# Minibinder variants against a YppF-like protein

The target was a YppF-like protein from Bacillaceae. Its site combined a helical surface of aromatic, aliphatic and polar side chains with a lysine-bearing loop. All structures and outcomes here were predicted by computation, and none was measured.

Target sequence: MSVQNLINAFNEVKGRKPATADELLDFVQVNYLRGSLSLYEYQNYFKELHAQGAKKPEYFPHEELKAF

Starting minibinder, 94 residues: MINLLKRLLKRAIRRFAKRYYYENPDKEILYKKLKKSLRKIKKKAEKVLKKIKKETGDPELIAAAQYVIRAIDIALVAADDSAPDTLLEVLYYL

Binder helix 3 lay across target Tyr32, Leu33, Tyr42 and Phe46, helix 4 faced target Gln29 and Lys56, and helix 1 met the target's C-terminal end. All changes were made in the binder, each variant being built on the current lead, initially the starting design.

## Helix 3 and the target's helical face

With R70K/I74T/A83M/L91Y, the binder was predicted to grip the target far worse. No reliable pose emerged. Binder Arg70 had hydrogen-bonded to the backbone of target Leu33, and Ile74 had sat among target Gln29, Tyr32, Leu33 and Tyr42. A small, polar threonine plausibly suited that largely hydrophobic patch poorly, although its effect was not isolated.

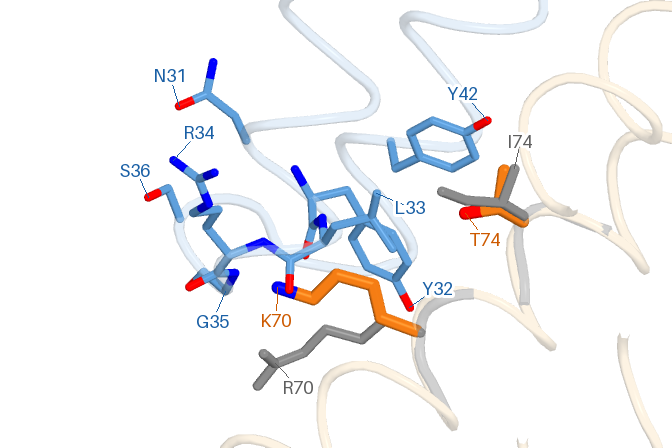
R70K/I74T overlaid on the earlier pose near target Tyr32, Leu33 and Tyr42, with old side chains gray, new ones orange and target residues blue. These views use one predicted model apiece and draw its polar contacts as dashes; a bond that most other predictions lack is treated as absent in the text.

V77M/L88M likely made a poorer binder than the current lead, according to the prediction. Binder Val77 had rested on target Tyr42 and Phe46, and Leu88 on target Phe60. Both methionines kept the hydrophobic character, and with no dependable placement of the variant, the contacts could not explain the loss.

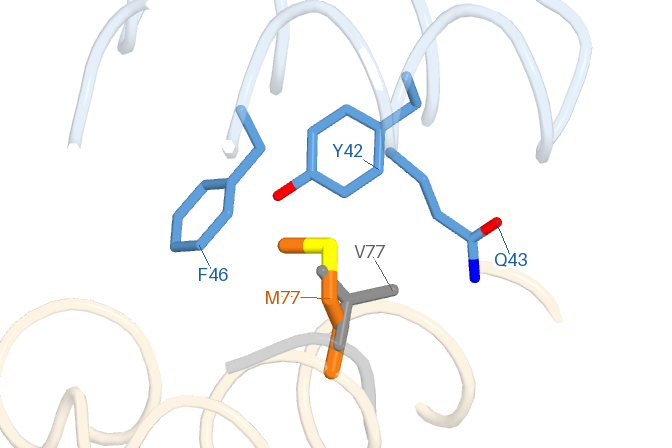
V77M beside target Tyr42, Gln43 and Phe46.

Versus the current lead, R70I/L88M was computed to be the weaker binder. Its position on the target was uncertain. Isoleucine could not supply the side-chain hydrogen bond from Arg70 to the target Leu33 backbone, a possible cause, though L88M may also have contributed.

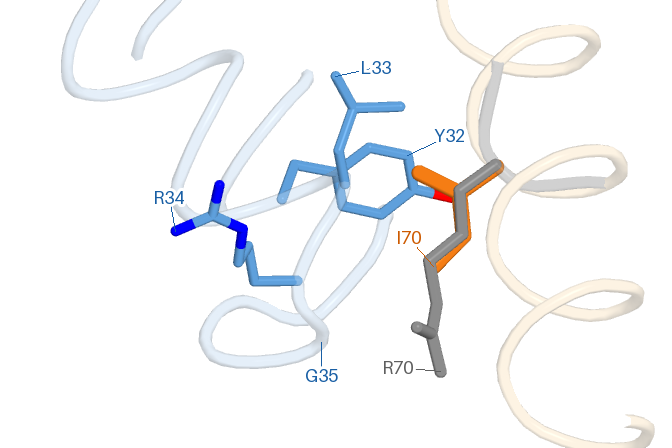
R70I overlaid on the earlier pose near target Tyr32, Leu33 and Gly35.

When it came to Y22Q/D73V/I74V/Y93S, modelled binding got worse. Binder Gln22 lost the tyrosine's hold on target His62 and Leu65, and Val73 still touched target Tyr32 but could not hydrogen-bond to it. Ser93 gave up the bond to target Gln29 and only grazed Leu33. Since Val74 kept the isoleucine's partners, the missing hydrogen bonds seemed the likelier cause.

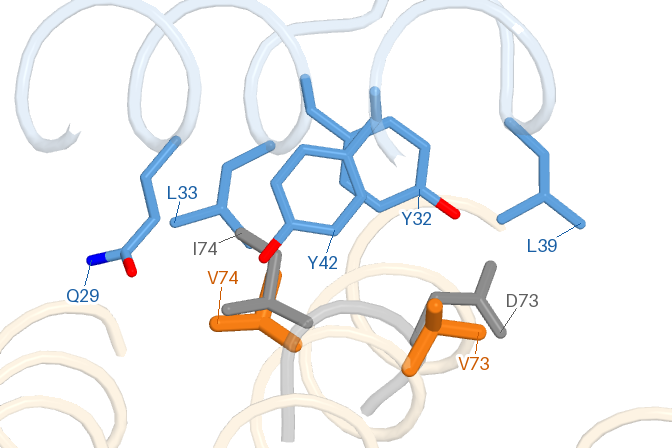
I74V/D73V among target Gln29, Tyr32, Leu33, Leu39 and Tyr42.

For A71G/A83R, the predicted verdict was an impaired binder. The complex was not placed with confidence. Glycine may have loosened helix 3, while arginine put a long, positive side chain where Ala83, in a binder loop, had leaned on target His50.

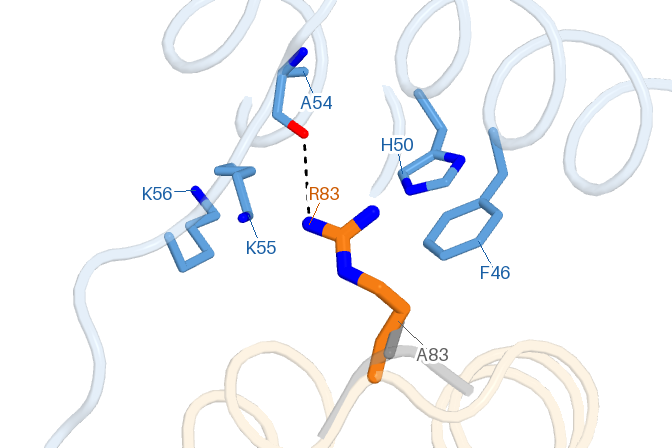
A83R near target Phe46, His50, Lys55 and Lys56.

## Helix 4 and the charged contacts

With Y67V/I74T/D85T/Y92I, recognition of the target was expected to deteriorate sharply. No trustworthy pose was available. Binder Tyr67 had covered target Leu33, Asp85 had bonded to the target Lys56 backbone, and Tyr92 to target Glu64. I74T had now appeared in two large losses, consistent with a need for hydrophobic bulk there.

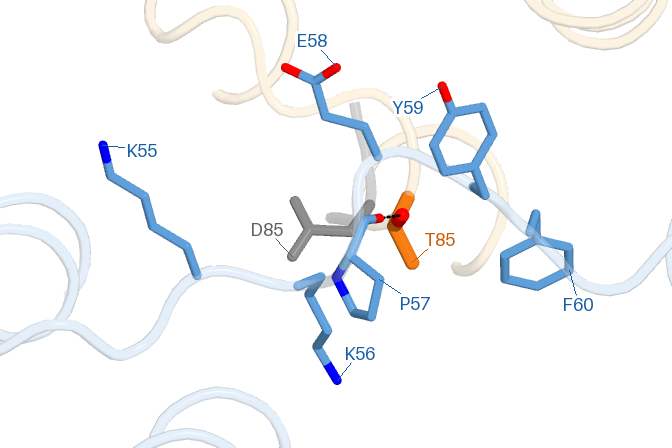
D85T beside the target stretch from Lys55 to Phe60.

Carrying A71G/I74V/D85N/E89R, the binder gripped the target worse in the prediction. Val74 again kept its neighbours, but Asn85 lost the bond to the target Lys56 backbone. Arg89 gave up both the salt bridge to that lysine and the hydrogen bond to target Gln29, and merely brushed Asp26. A new bond from binder Tyr93 to target Asp26 apparently did not compensate.

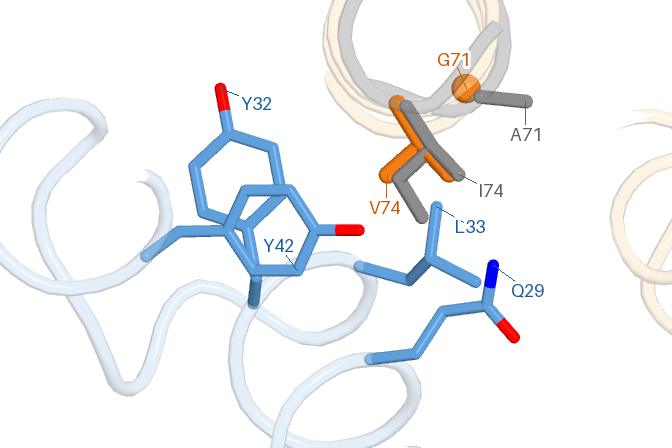
I74V/A71G against target Gln29, Tyr32, Leu33 and Tyr42.

R70W/D85Q gave what was modelled as a poorer binder than the current lead. Its contacts could not be assigned reliably. Both original residues had hydrogen-bonded to the target backbone, and a rigid indole was perhaps unable to follow the arginine's path over target Tyr32, Leu33 and Gly35.

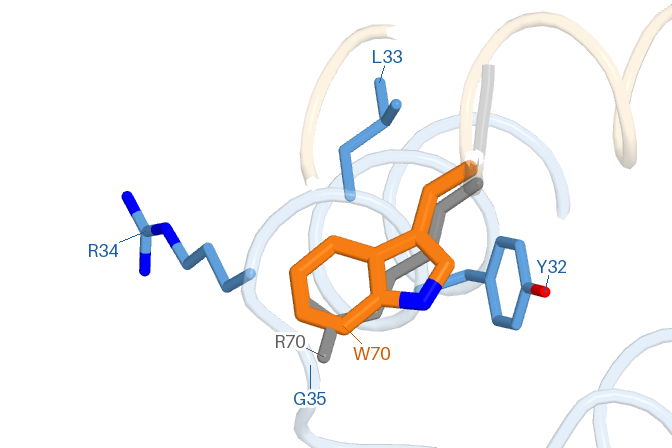
R70W near target Tyr32, Leu33, Arg34 and Gly35.

Against the current lead, D81N/E89S was predicted to be the much stronger binder. Binder Glu89 had paired with target Lys56 but also sat close to the like charge of target Asp26. Ser89 removed that charge, kept the bond to target Gln29 and settled against Pro57. Asn81 stayed on target Phe46 while losing the aspartate's links to Lys47 and His50, and binder Thr86 gained a bond to the target Lys55 backbone. Relief of repulsion by a small polar residue was a plausible explanation, though neither change was tested alone. This variant became the current lead.

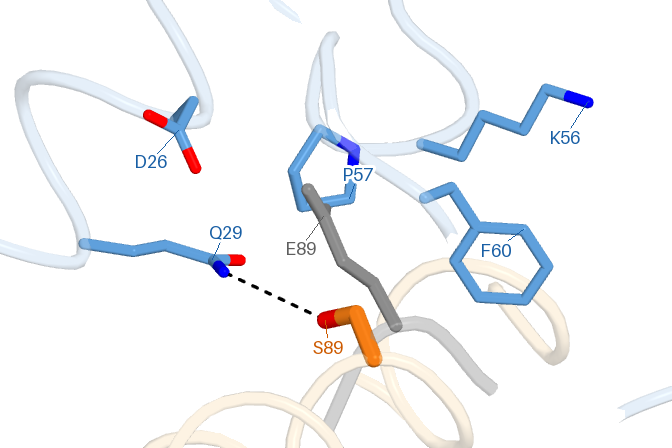
E89S among target Asp26, Gln29, Lys56 and Pro57.

As for R70E/L91R, computed binding got far worse. Glu70 still lay on target Tyr32 and Leu33 but lost Gly35 and the backbone hydrogen bond, which a carboxylate cannot donate. Its negative charge may also have been unwelcome near the carbonyls ending that target helix. A new salt bridge from Arg91 to target Glu64 evidently fell short of offsetting this.

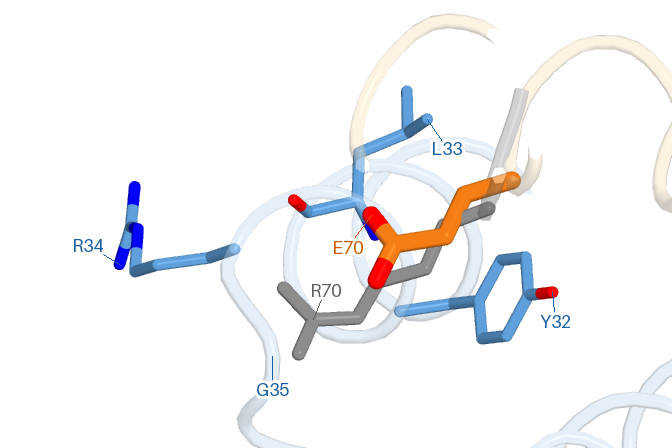
R70E beside target Tyr32, Leu33, Arg34 and Gly35.

## The contacts around target Gln29 and Tyr42

The modelled verdict on A78L/N81S/Y92F/Y93A was impaired binding. Leu78 and Ser81 both contacted target Phe46, and Phe92 traded target Tyr59 for Phe60 and Glu64. Ala93, however, lost the tyrosine's hydrogen bonds to target Asp26 and Gln29 and most of its packing. That loss, along with binder Asp73 leaving target Tyr32, probably outweighed the added contacts.

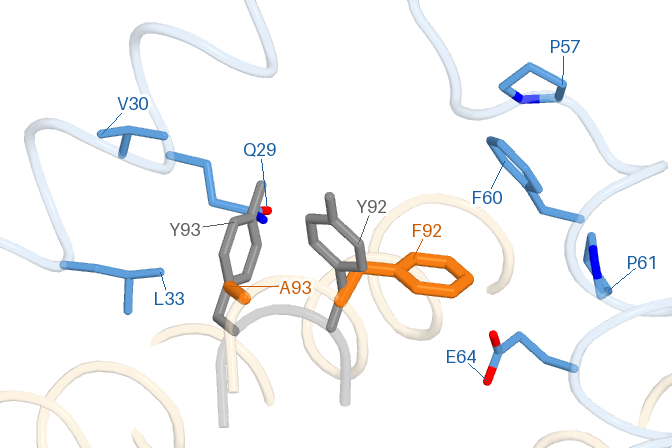
Y93A/Y92F near target Gln29, Leu33, Phe60 and Glu64.

Under R14Y/I74L/V77Q/Y93F, recognition was predicted to deteriorate greatly. The pose shifted. Leu74 lost target Gln29 and Tyr32, Gln77 lost target Phe46, and Phe93 lacked the hydroxyl that had bonded to target Asp26 and Gln29. Binder Tyr14 spread over the target's C-terminal end, but this seemed a poor exchange for the central contacts.

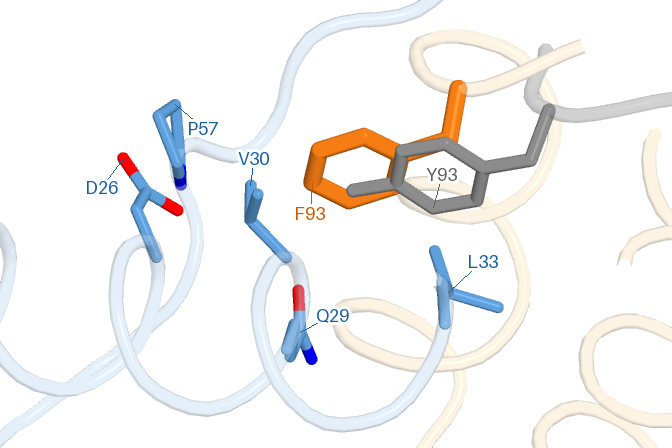
Y93F among target Asp26, Gln29, Val30 and Leu33.

With R14K/V77F/L87I/L88E, the binder's modelled grip was about the same. Phe77 kept target Gln43 and Phe46 and exchanged Tyr42 for Lys47, suggesting room for a larger hydrophobic residue. Binder Lys14 and Ile87 made no lasting contact, and Glu88 retained only target Leu65, so the lost contacts with target Phe68 appeared to matter little. These changes were not kept.

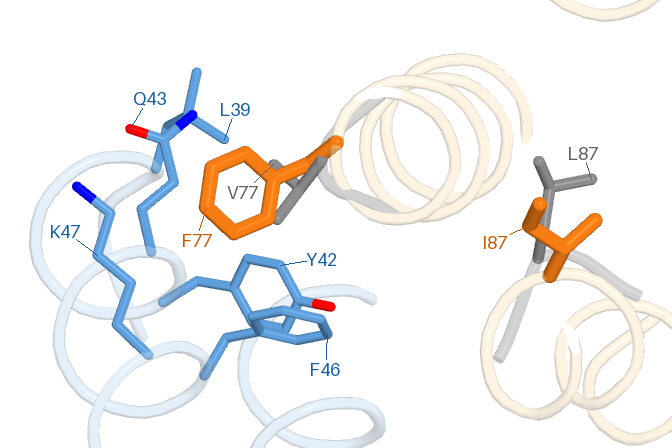
V77F/L87I with target Tyr42, Gln43, Phe46 and Lys47.

## The target's Phe46 patch and neighbouring loop

Y22L/N81W likely made a better binder than the current lead, by the computed comparison. Where Asn81 had reached only target Phe46, Trp81 covered Phe46, Lys47 and His50. A broad ring suits such a surface, made of two other rings and a lysine's aliphatic stem. Binder Leu22 made no stable contact and Ser89 lost its bond to target Gln29, so tryptophan seemed the likelier source of the gain. Both changes were carried forward.

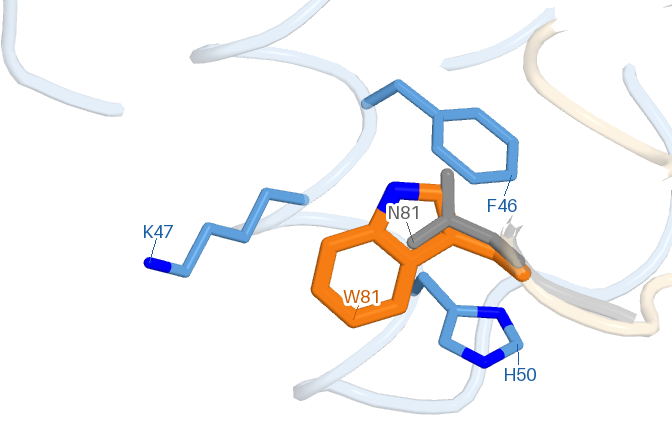
N81W against target Phe46, Lys47 and His50.

Versus the current lead, A17L/W81N was predicted to be the weaker binder. Asn81 fell back to target Phe46 alone, and binder Leu17 only skimmed target Leu65 and Phe68. Although Ser89 regained its bond to target Gln29, the reversal supported the value of a ring at 81, with A17L a possible contributor.

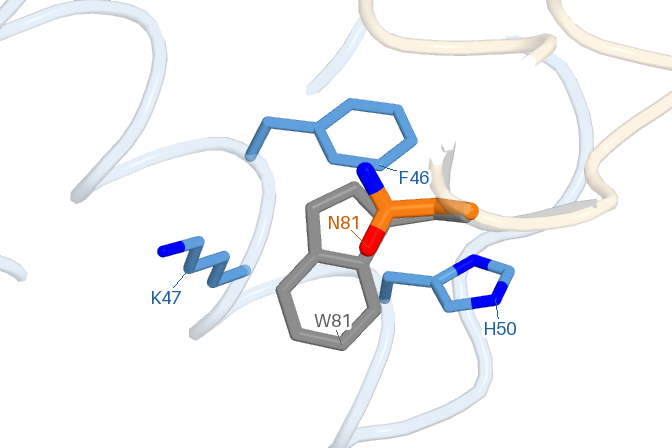
W81N beside target Phe46, Lys47 and His50.

In the case of A71M/D85L, expected binding stayed where it was. Met71 reached target Leu33, and Leu85 lay against target Lys56 and Phe60, but binder Thr86 lost its hydrogen bonds to the target Lys55 backbone. The gains and losses may have cancelled, and the current lead was retained.

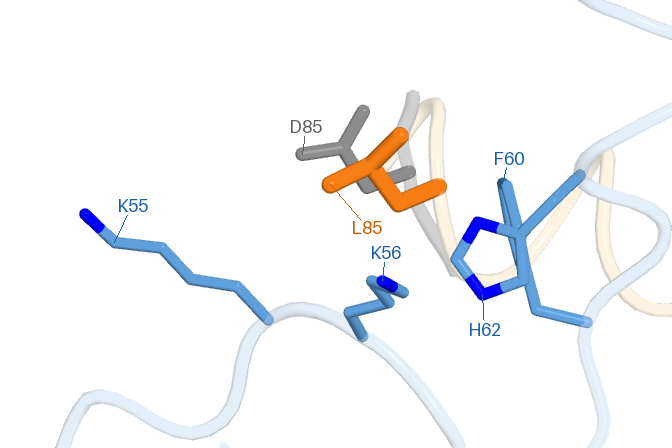
D85L near target Lys55, Lys56 and Phe60.

For L22Y/W81Y/D85E/L88E, the computed verdict was an improved binder. Tyr81 covered the same target residues as tryptophan. Glu85 rested against target Lys55 and Lys56, which the shorter aspartate had scarcely reached, while binder Tyr22 and Glu88 had no persistent partner. Extra reach and negative charge near those lysines may have helped, though no salt bridge appeared and no change was isolated. The variant became the current lead.

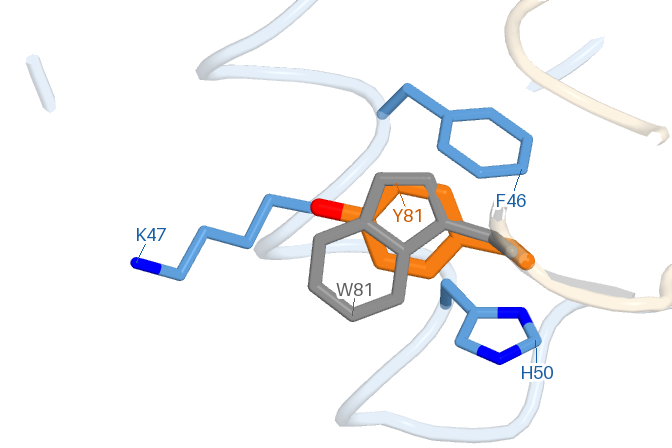
W81Y against target Phe46, Lys47 and His50.

## The contacts at target Asp26 and Tyr32

With D73S/Y93F, recognition of the target was expected to deteriorate. Ser73 still touched target Tyr32 but lost the hydrogen bond to it and the contact with Leu39. Phe93 stayed on target Gln29, Val30 and Leu33, without the bonds to Asp26 and Gln29 or the contact with Tyr59. Packing alone seemed insufficient at one or both positions, and neither change was kept.

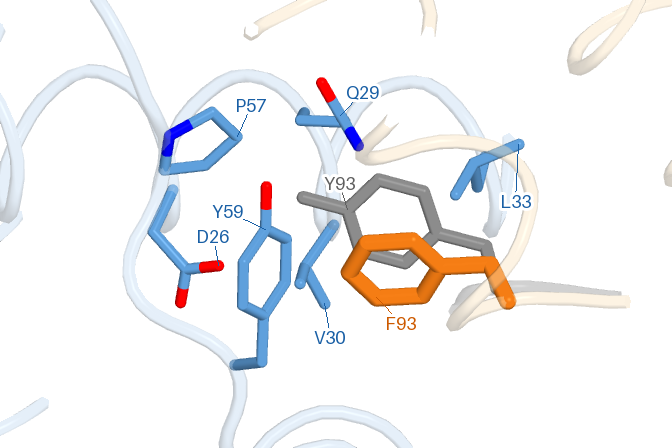
Y93F among target Asp26, Gln29, Val30, Leu33 and Tyr59.

## What this target wants from a binder

The best design overall was the L22Y/W81Y/D85E/L88E variant, whose net difference from the start was D81Y/D85E/L88E/E89S. It was predicted to bind far better than the start, with a confidently modelled interface.

Final sequence: MINLLKRLLKRAIRRFAKRYYYENPDKEILYKKLKKSLRKIKKKAEKVLKKIKKETGDPELIAAAQYVIRAIDIALVAADYSAPETLESVLYYL

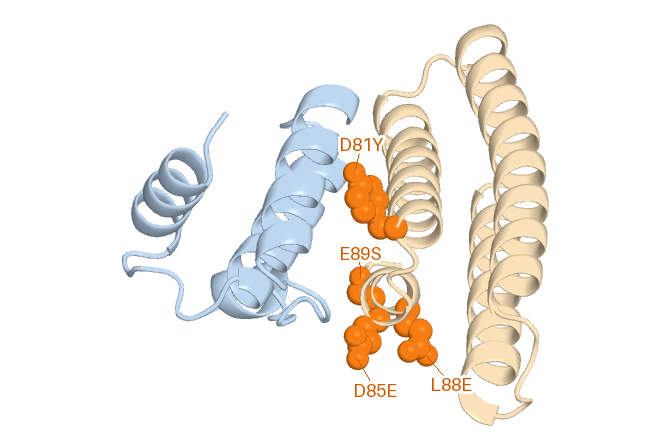
The final complex, with the target pale blue, the binder pale orange and side chains differing from the start as orange spheres.

Because changes always came in groups, preferences at single positions remained inferences. On binder helix 3, the predictions favored Arg70 bonding to the target Leu33 backbone, Asp73 bonding to target Tyr32, and Ile74 filling the patch around target Leu33 and Tyr42. They also favored valine at 77, with phenylalanine tolerated, and an aromatic ring at 81 across target Phe46, Lys47 and His50.

On helix 4, they favored Glu85 beside the target's loop lysines, Thr86 on the Lys55 backbone of that loop, a small neutral residue at 89, and Tyr93 bonding to target Asp26 and Gln29. Helix 1 contacts and a hydrophobic residue at 88 appeared dispensable. The predictions argued against replacing Arg70, Asp73 or Ile74, removing the hydroxyl of Tyr93, or placing a long, charged side chain at 89.